# Designing a nanobody against a DUF6455 protein

A helical surface that mixes nonpolar and charged side chains poses two chemical problems at once. A binder must shield the nonpolar groups from water, yet supply a partner for any polar group it buries. Here the surface belongs to a DUF6455 domain-containing protein from Roseobacteraceae, and the binder is a nanobody. All structures and binding effects described are inferred by computation rather than observed.

Target sequence: MTDRTKTRRHAALLDGAARRAGVDLQEAAIAGALPFEGIGEAMQRCMACDDPDACARWQDSVCGVLPAGADGLPGFCRNRSLMAELGRQGG

Starting nanobody: QVQLQESGGGLVQAGGSLRLSCAASGSDLDGYMMGWYRQAPGKQREFVAISLDSRTRLAGSVKGRFTISRDNAKNTVYLQMNSLEPEDTAVYYCNVLEGFQGYWGQGTQVTVSA

Predicted starting complex, target first:
């Protein structure tokens, strides 16, 4: 049995970071901007993150979508490049 | 631990049809993405179809021939394959994202003979 609490936490962190960068990952996958496998890879990167508590604290400090898009994500985020690519497509 | 079981593969004549099923167990996957990939011998795994809620997307090579559907109450995704061609021969894998964590089935062989 996979630990659903850990999976849910990282899914929330990934989704929250993406939305602050102006990106809806599931919509990107359905629209074809992101291969479905790419979301799984993004999640694997997030699950391997060394500092999920720092990510959570950062998200708590941010209100809404970042003006700089993905450039405003923390440097420790392993998905910054992905969010930057997707943000250019969705504006 | 999420477990995926594919079924419905087999040998079929070109122009024929098959319906693949993928049932998830061990977890409630309602509202998560489910889909299909395939891998022919010696080739990289290739996207086939994805479903989220009522929305779907299919690879261009199968659009118009394949249909993906799902039954969220049963945590099951289906792939209806019509007008099969020999180039569709591959092992078809179910893929599910639970909270963006990816799980793969063992695969089911589809063989399309001329």

Numbering is sequential along each chain. Each mutant is compared with the parent sequence, the best design up to that point. The starting nanobody has no reliably modelled position on the target.

1. Tryptophan in place of Met34, in the nanobody's CDR1 loop, is expected to leave binding about as it is. Neither version settles into a reliable pose, so no contact can be assigned to the larger side chain. The parent stays.

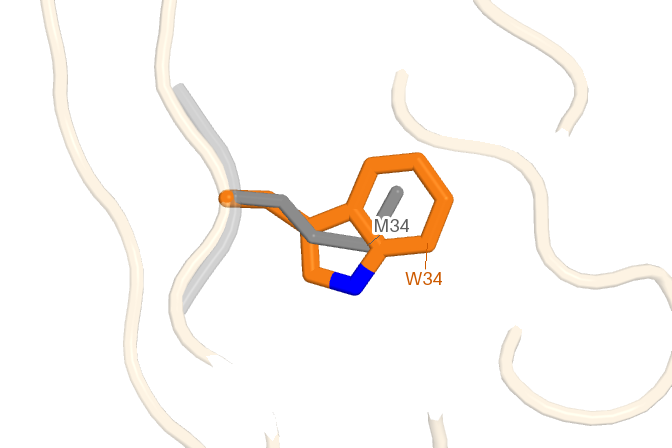
Tryptophan in place of Met34, with the old binder laid onto the new pose and no target residue near enough to draw; close-ups show old side chains in gray, new ones in orange and target residues in blue. Throughout, dashed lines are the polar contacts of just the one model drawn; the discussion ignores those that don't recur across predictions.

2. Versus the parent sequence, the mutant with aspartate in place of Met34 is probably an equally good binder. A small acid defines the pose no better than a large aromatic ring does, and methionine is retained.

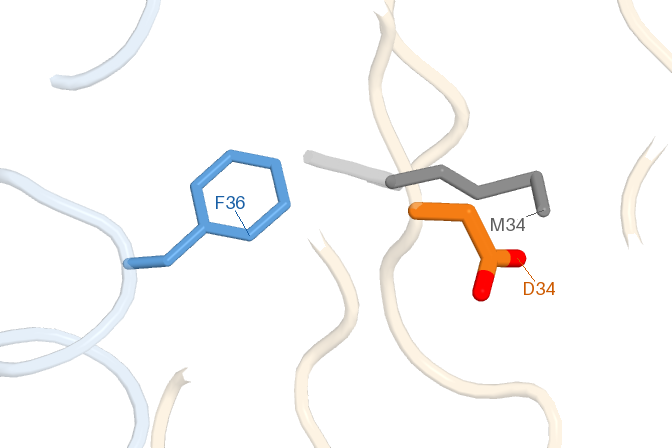
Aspartate in place of Met34, shown with target Phe36.

3. Tyrosine in place of Gln101, in CDR3, probably binds about the same as the parent. The pose remains uncertain, leaving no contacts to interpret, and the change is dropped.

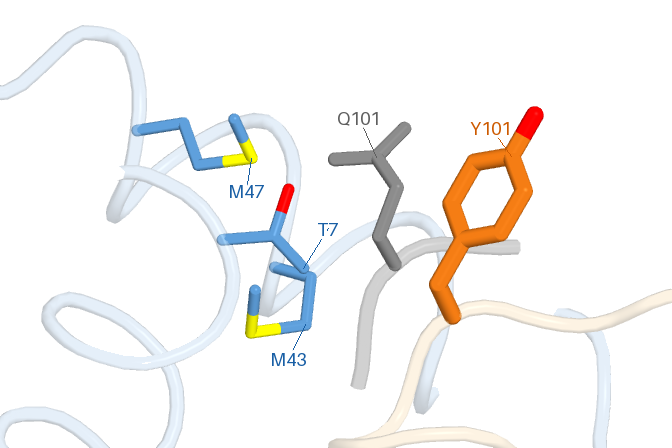
Tyrosine in place of Gln101, shown with target Thr7, Met43 and Met47.

4. With tyrosine in place of Gly99, also in CDR3, predicted binding improves. A credible complex emerges, with the ring resting against Arg8 and Ala11 on a target helix. Glycine has no side chain, so the gain plausibly comes from added contact surface, a less flexible loop, or both. This mutant becomes the parent.

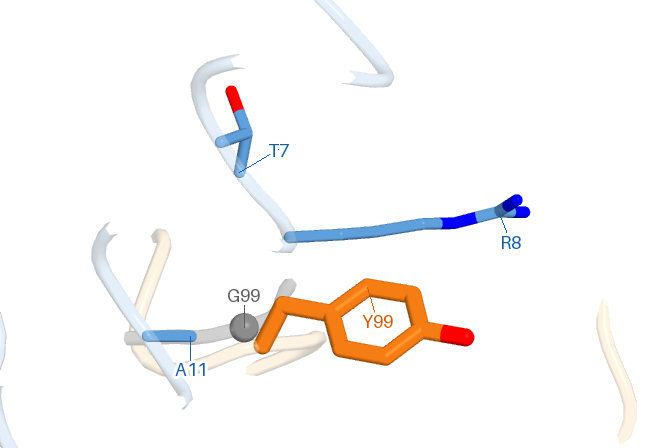
Tyrosine in place of Gly99, shown with target Thr7, Arg8 and Ala11.

5. Leucine in place of Met33 (CDR1), together with isoleucine in place of Gly102 (CDR3), is predicted to enhance affinity. Leucine keeps methionine's contacts with target Gln26, Ala29 and Phe36. Isoleucine reaches target Phe36 and Gly40, where glycine had no lasting contact. Covering more nonpolar surface is a likely benefit, although neither change is tested alone. Both are carried forward.

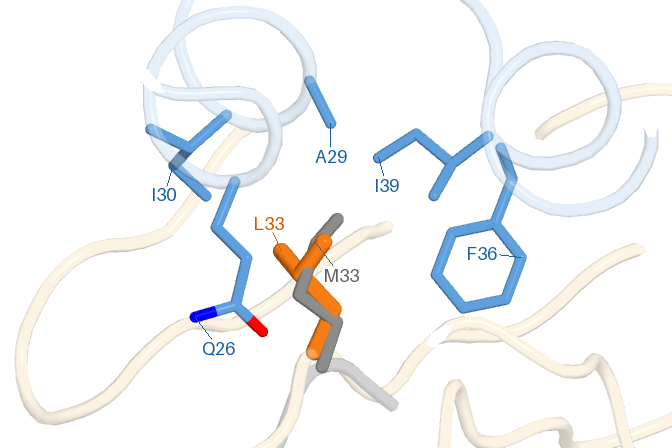
Leucine in place of Met33, shown with target Gln26, Ala29 and Phe36.

6. Glycine in place of Leu52 (CDR2), with asparagine in place of Tyr99, is expected to make little difference to binding. Glycine gives up leucine's packing against target Gln26 and only grazes Ile30. Asparagine still meets target Arg8 and Ala11, but lacks the hydrogen bond that tyrosine makes to Arg8 in the parent. Nanobody Leu33 and Arg57 both gain contact with target Ile30, which may compensate. The parent stays, though neither original side chain appears indispensable.

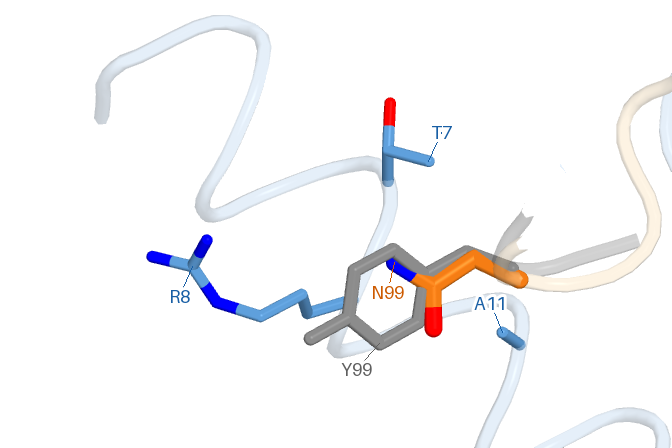
Asparagine in place of Tyr99, shown with target Thr7, Arg8 and Ala11.

7. The mutant with histidine in place of Tyr32, isoleucine in place of Leu33, phenylalanine in place of Ile50 and proline in place of Arg57 is probably a far weaker binder than the parent. It has no dependable pose. In the parent, Tyr32 only brushes the target, but Leu33 and Ile50 (CDR2) both meet target Ala29 and Phe36, and Arg57 (CDR2) hydrogen-bonds to the backbone of target Ala29 and Ile30. Proline cannot donate such bonds, and the reshaped side chains may fit poorly. No single culprit can be identified, and the set is discarded.

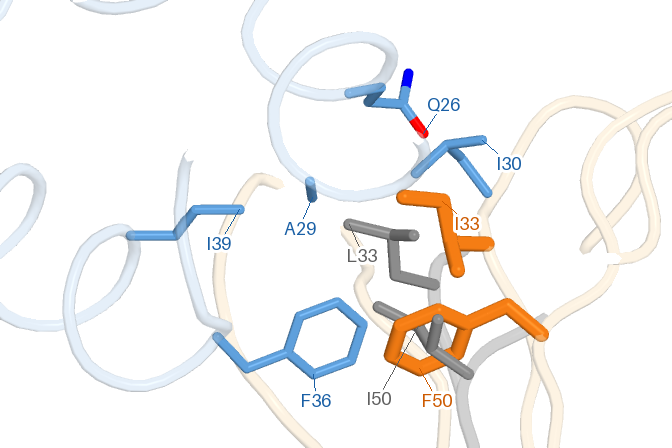
Isoleucine in place of Leu33 and phenylalanine in place of Ile50, shown with target Ala29, Ile30 and Phe36.

8. Relative to the parent, a mutant with leucine in place of Gly31, histidine in place of Arg55, lysine in place of Tyr99 and threonine in place of Gln101 probably binds much worse. Again the pose becomes unreliable. The parent's Gly31 (CDR1) scarcely meets the target, but Arg55 (CDR2) forms a salt bridge with target Glu27, and Gln101 lies against target Thr7 and Met43. Mostly neutral histidine would weaken the bridge, while lysine would bring a positive charge toward target Arg8. Either could contribute, and none of the changes is kept.

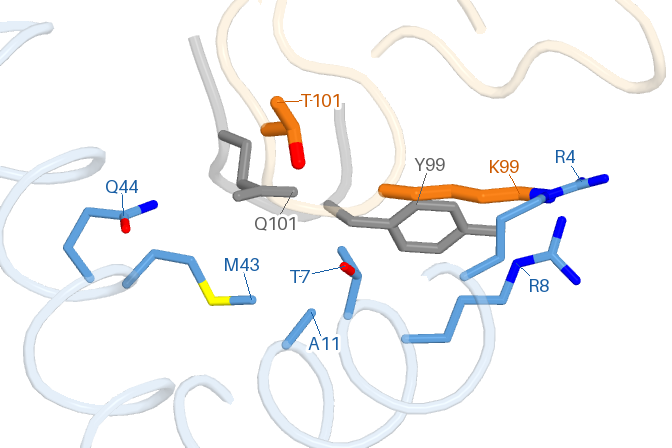
Lysine in place of Tyr99 and threonine in place of Gln101, laid onto the earlier design's pose, with target Thr7, Arg8, Ala11 and Met43.

9. With tyrosine in place of Leu33, modelled binding gets worse. The ring retains contact with target Gln26, Ala29 and Phe36, adds Ile30, and hydrogen-bonds to the backbone of Gln26. These contacts do not explain the loss; perhaps the ring is too bulky for a space that accepts methionine or leucine. Leucine stays.

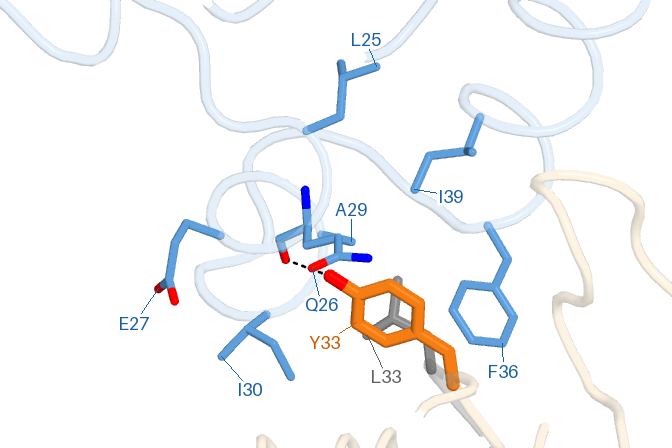
Tyrosine in place of Leu33, shown with target Gln26, Ala29, Ile30 and Phe36.

10. Lysine in place of Tyr32, combined with arginine in place of Asp53 (CDR2), is predicted to raise affinity. Position 32 only skims target Gln26, before and after. Aspartate has no persistent contact, whereas arginine forms a salt bridge with target Glu27. Trading an acid for a base near this glutamate is the likeliest explanation, though the two changes are not separated. This mutant becomes the parent.

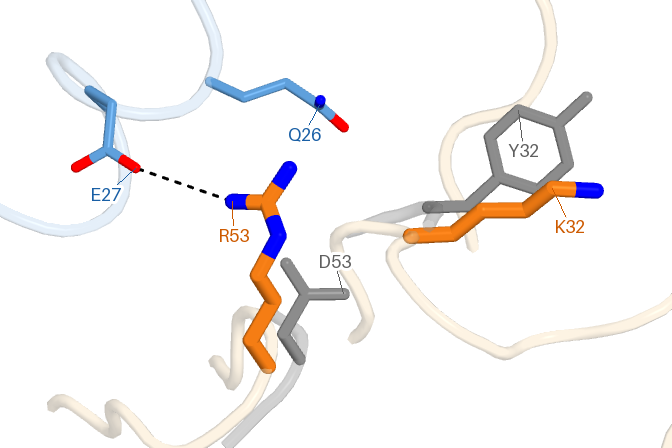
Lysine in place of Tyr32 and arginine in place of Asp53, shown with target Gln26 and Glu27.

11. Threonine in place of Asp28, isoleucine in place of Leu29, asparagine in place of Gly31 and leucine in place of Ile50 are together expected to improve binding. The first two, in CDR1, make no sustained target contact in either form. Position 31 advances from a glancing touch to a backbone hydrogen bond with target Gln26, and Leu50 spans target Ile30 and Phe36, where this parent's isoleucine meets only Ile30. These gains may outweigh the loss of nanobody Arg57's hydrogen bonds to the target backbone. All four changes are carried forward.

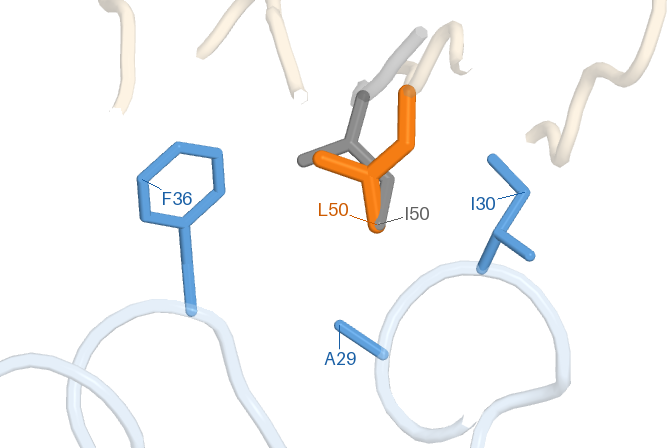
Leucine in place of Ile50, shown with target Ala29, Ile30 and Phe36.

12. Versus the parent, the mutant with leucine in place of both Arg57 and Phe100 is probably the weaker binder. Leu57 keeps contact with target Ile30 but loses Gly32. Phe100, in CDR3, lies among target Ala11, Leu14, Asp15, Leu25, Ile39 and Met43, and the smaller leucine no longer reaches Asp15 or Leu25. An underfilled pocket is a reasonable inference, but position 57 may share the cost. The parent stays.

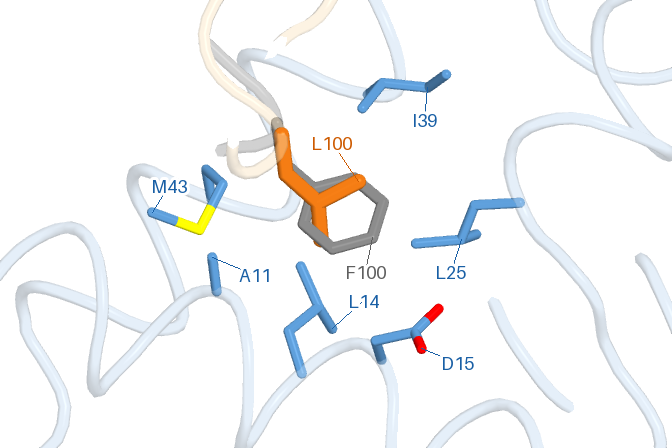
Leucine in place of Phe100, shown with target Ala11, Leu14, Asp15, Leu25, Ile39 and Met43.

13. Tyrosine in place of Phe100 probably binds about as well as the parent. The ring preserves phenylalanine's contacts and adds a hydrogen bond to target Asp15. That bond may merely repay the cost of removing the hydroxyl from water. Phenylalanine is retained.

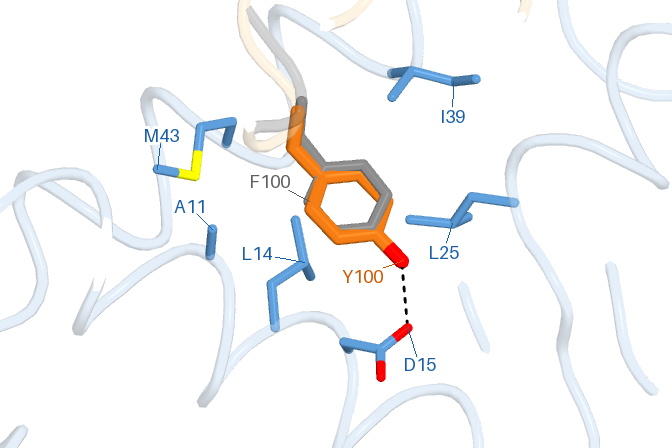
Tyrosine in place of Phe100, shown with target Leu14, Asp15, Leu25 and Ile39.

14. With aspartate in place of Leu50 and arginine in place of Ser51, both in CDR2, predicted binding declines. Position 51 only grazes target Ile30 in either form. Aspartate loses leucine's contact with target Phe36 and sets a charge against nonpolar Ile30, which is probably costly. Nanobody Arg53 also gains a salt bridge with target Asp24 but approaches the like charge of target Arg19. Neither change is kept.

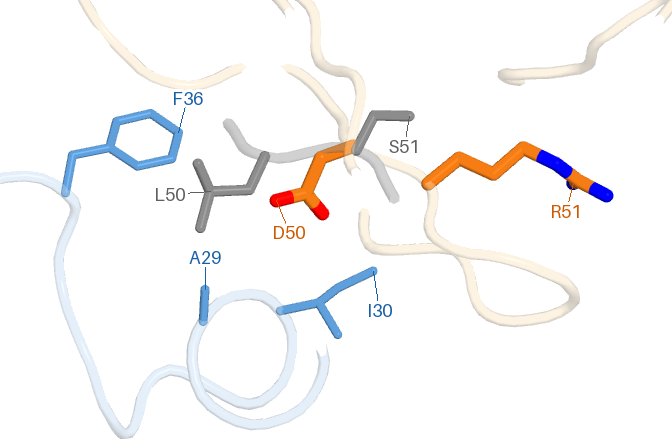
Aspartate in place of Leu50 and arginine in place of Ser51, shown with target Ala29, Ile30 and Phe36.

15. The mutant with tyrosine in place of Leu52, tryptophan in place of Val96, glutamate in place of Tyr99 and tryptophan in place of Phe100 is predicted to have much lower affinity. Positions 52 and 96 (CDR3) keep the same partners. Glutamate forms a salt bridge with target Arg8 but loses Thr7, while Trp100 trades target Asp15 for Gln26. Nanobody Asn31 and Leu97 lose their respective hydrogen bond and packing with that glutamine, suggesting that the larger rings disturb the fit. The parent stays.

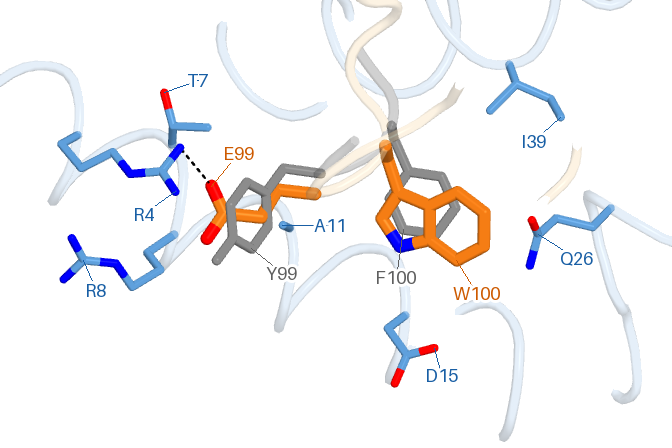
Tryptophan in place of Phe100 and glutamate in place of Tyr99, shown with target Arg8, Ala11, Asp15 and Gln26.

16. Tryptophan in place of both Arg57 and Asn95 is expected to weaken binding greatly. Trp57 exchanges target Ile30 for Ala31 while keeping Gly32. Trp95, at the base of CDR3, meets target Phe36 as asparagine does, but nanobody Leu33, Leu50 and Leu97 all lose that ring. Added bulk may pry this cluster apart, despite a new Phe36 contact from nanobody Trp104. Both changes are dropped.

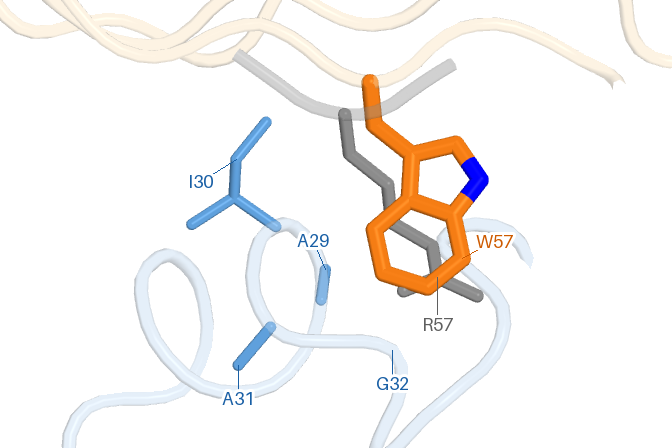
Tryptophan in place of Arg57, shown with target Ile30, Ala31 and Gly32.

The best design overall is mutant 11, which includes the changes from mutants 4, 5 and 10. It has a confidently modelled interface and is predicted to bind far better than the starting nanobody.

Final nanobody: QVQLQESGGGLVQAGGSLRLSCAASGSTIDNKLMGWYRQAPGKQREFVALSLRSRTRLAGSVKGRFTISRDNAKNTVYLQMNSLEPEDTAVYYCNVLEYFQIYWGQGTQVTVSA

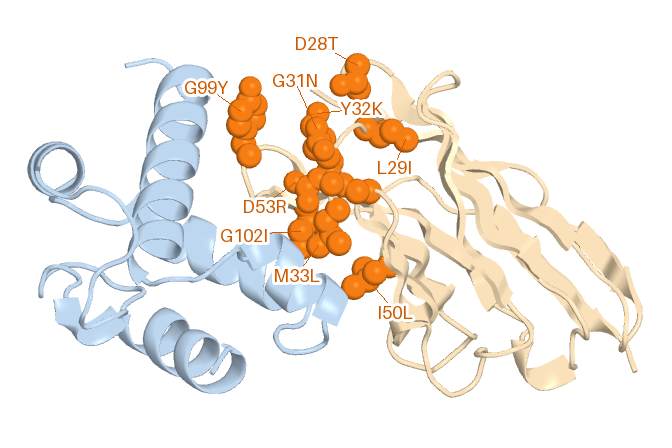
The final complex, with the target in pale blue, the nanobody in pale orange and side chains that differ from the start as orange spheres.

The predictions favor a close nonpolar fit bordered by suitable polar groups. Target Phe36 is surrounded by nanobody Leu33, Leu50, Leu97 and Ile102, along with Asn95 and framework Tyr37; medium-sized aliphatic side chains appear to suit it. The pocket around target Leu14, Leu25, Ile39 and Met43 takes phenylalanine or tyrosine at nanobody position 100, while Tyr99 covers target Arg8 and Ala11. Nanobody Arg53 and Arg55 pair with target Glu27, Arg57 lies over target Ile30 and Gly32, and positions 31 and 33 make backbone hydrogen bonds with target Gln26.

The predictions disfavor tyrosine at nanobody position 33. Less certainly, because the changes come in groups, they disfavor an acid at 50, replacement of Arg55 or Arg57, a charge at 99, tryptophan at 95, and leucine or tryptophan at 100. An added hydrogen bond or salt bridge is not in itself a reason to expect tighter binding.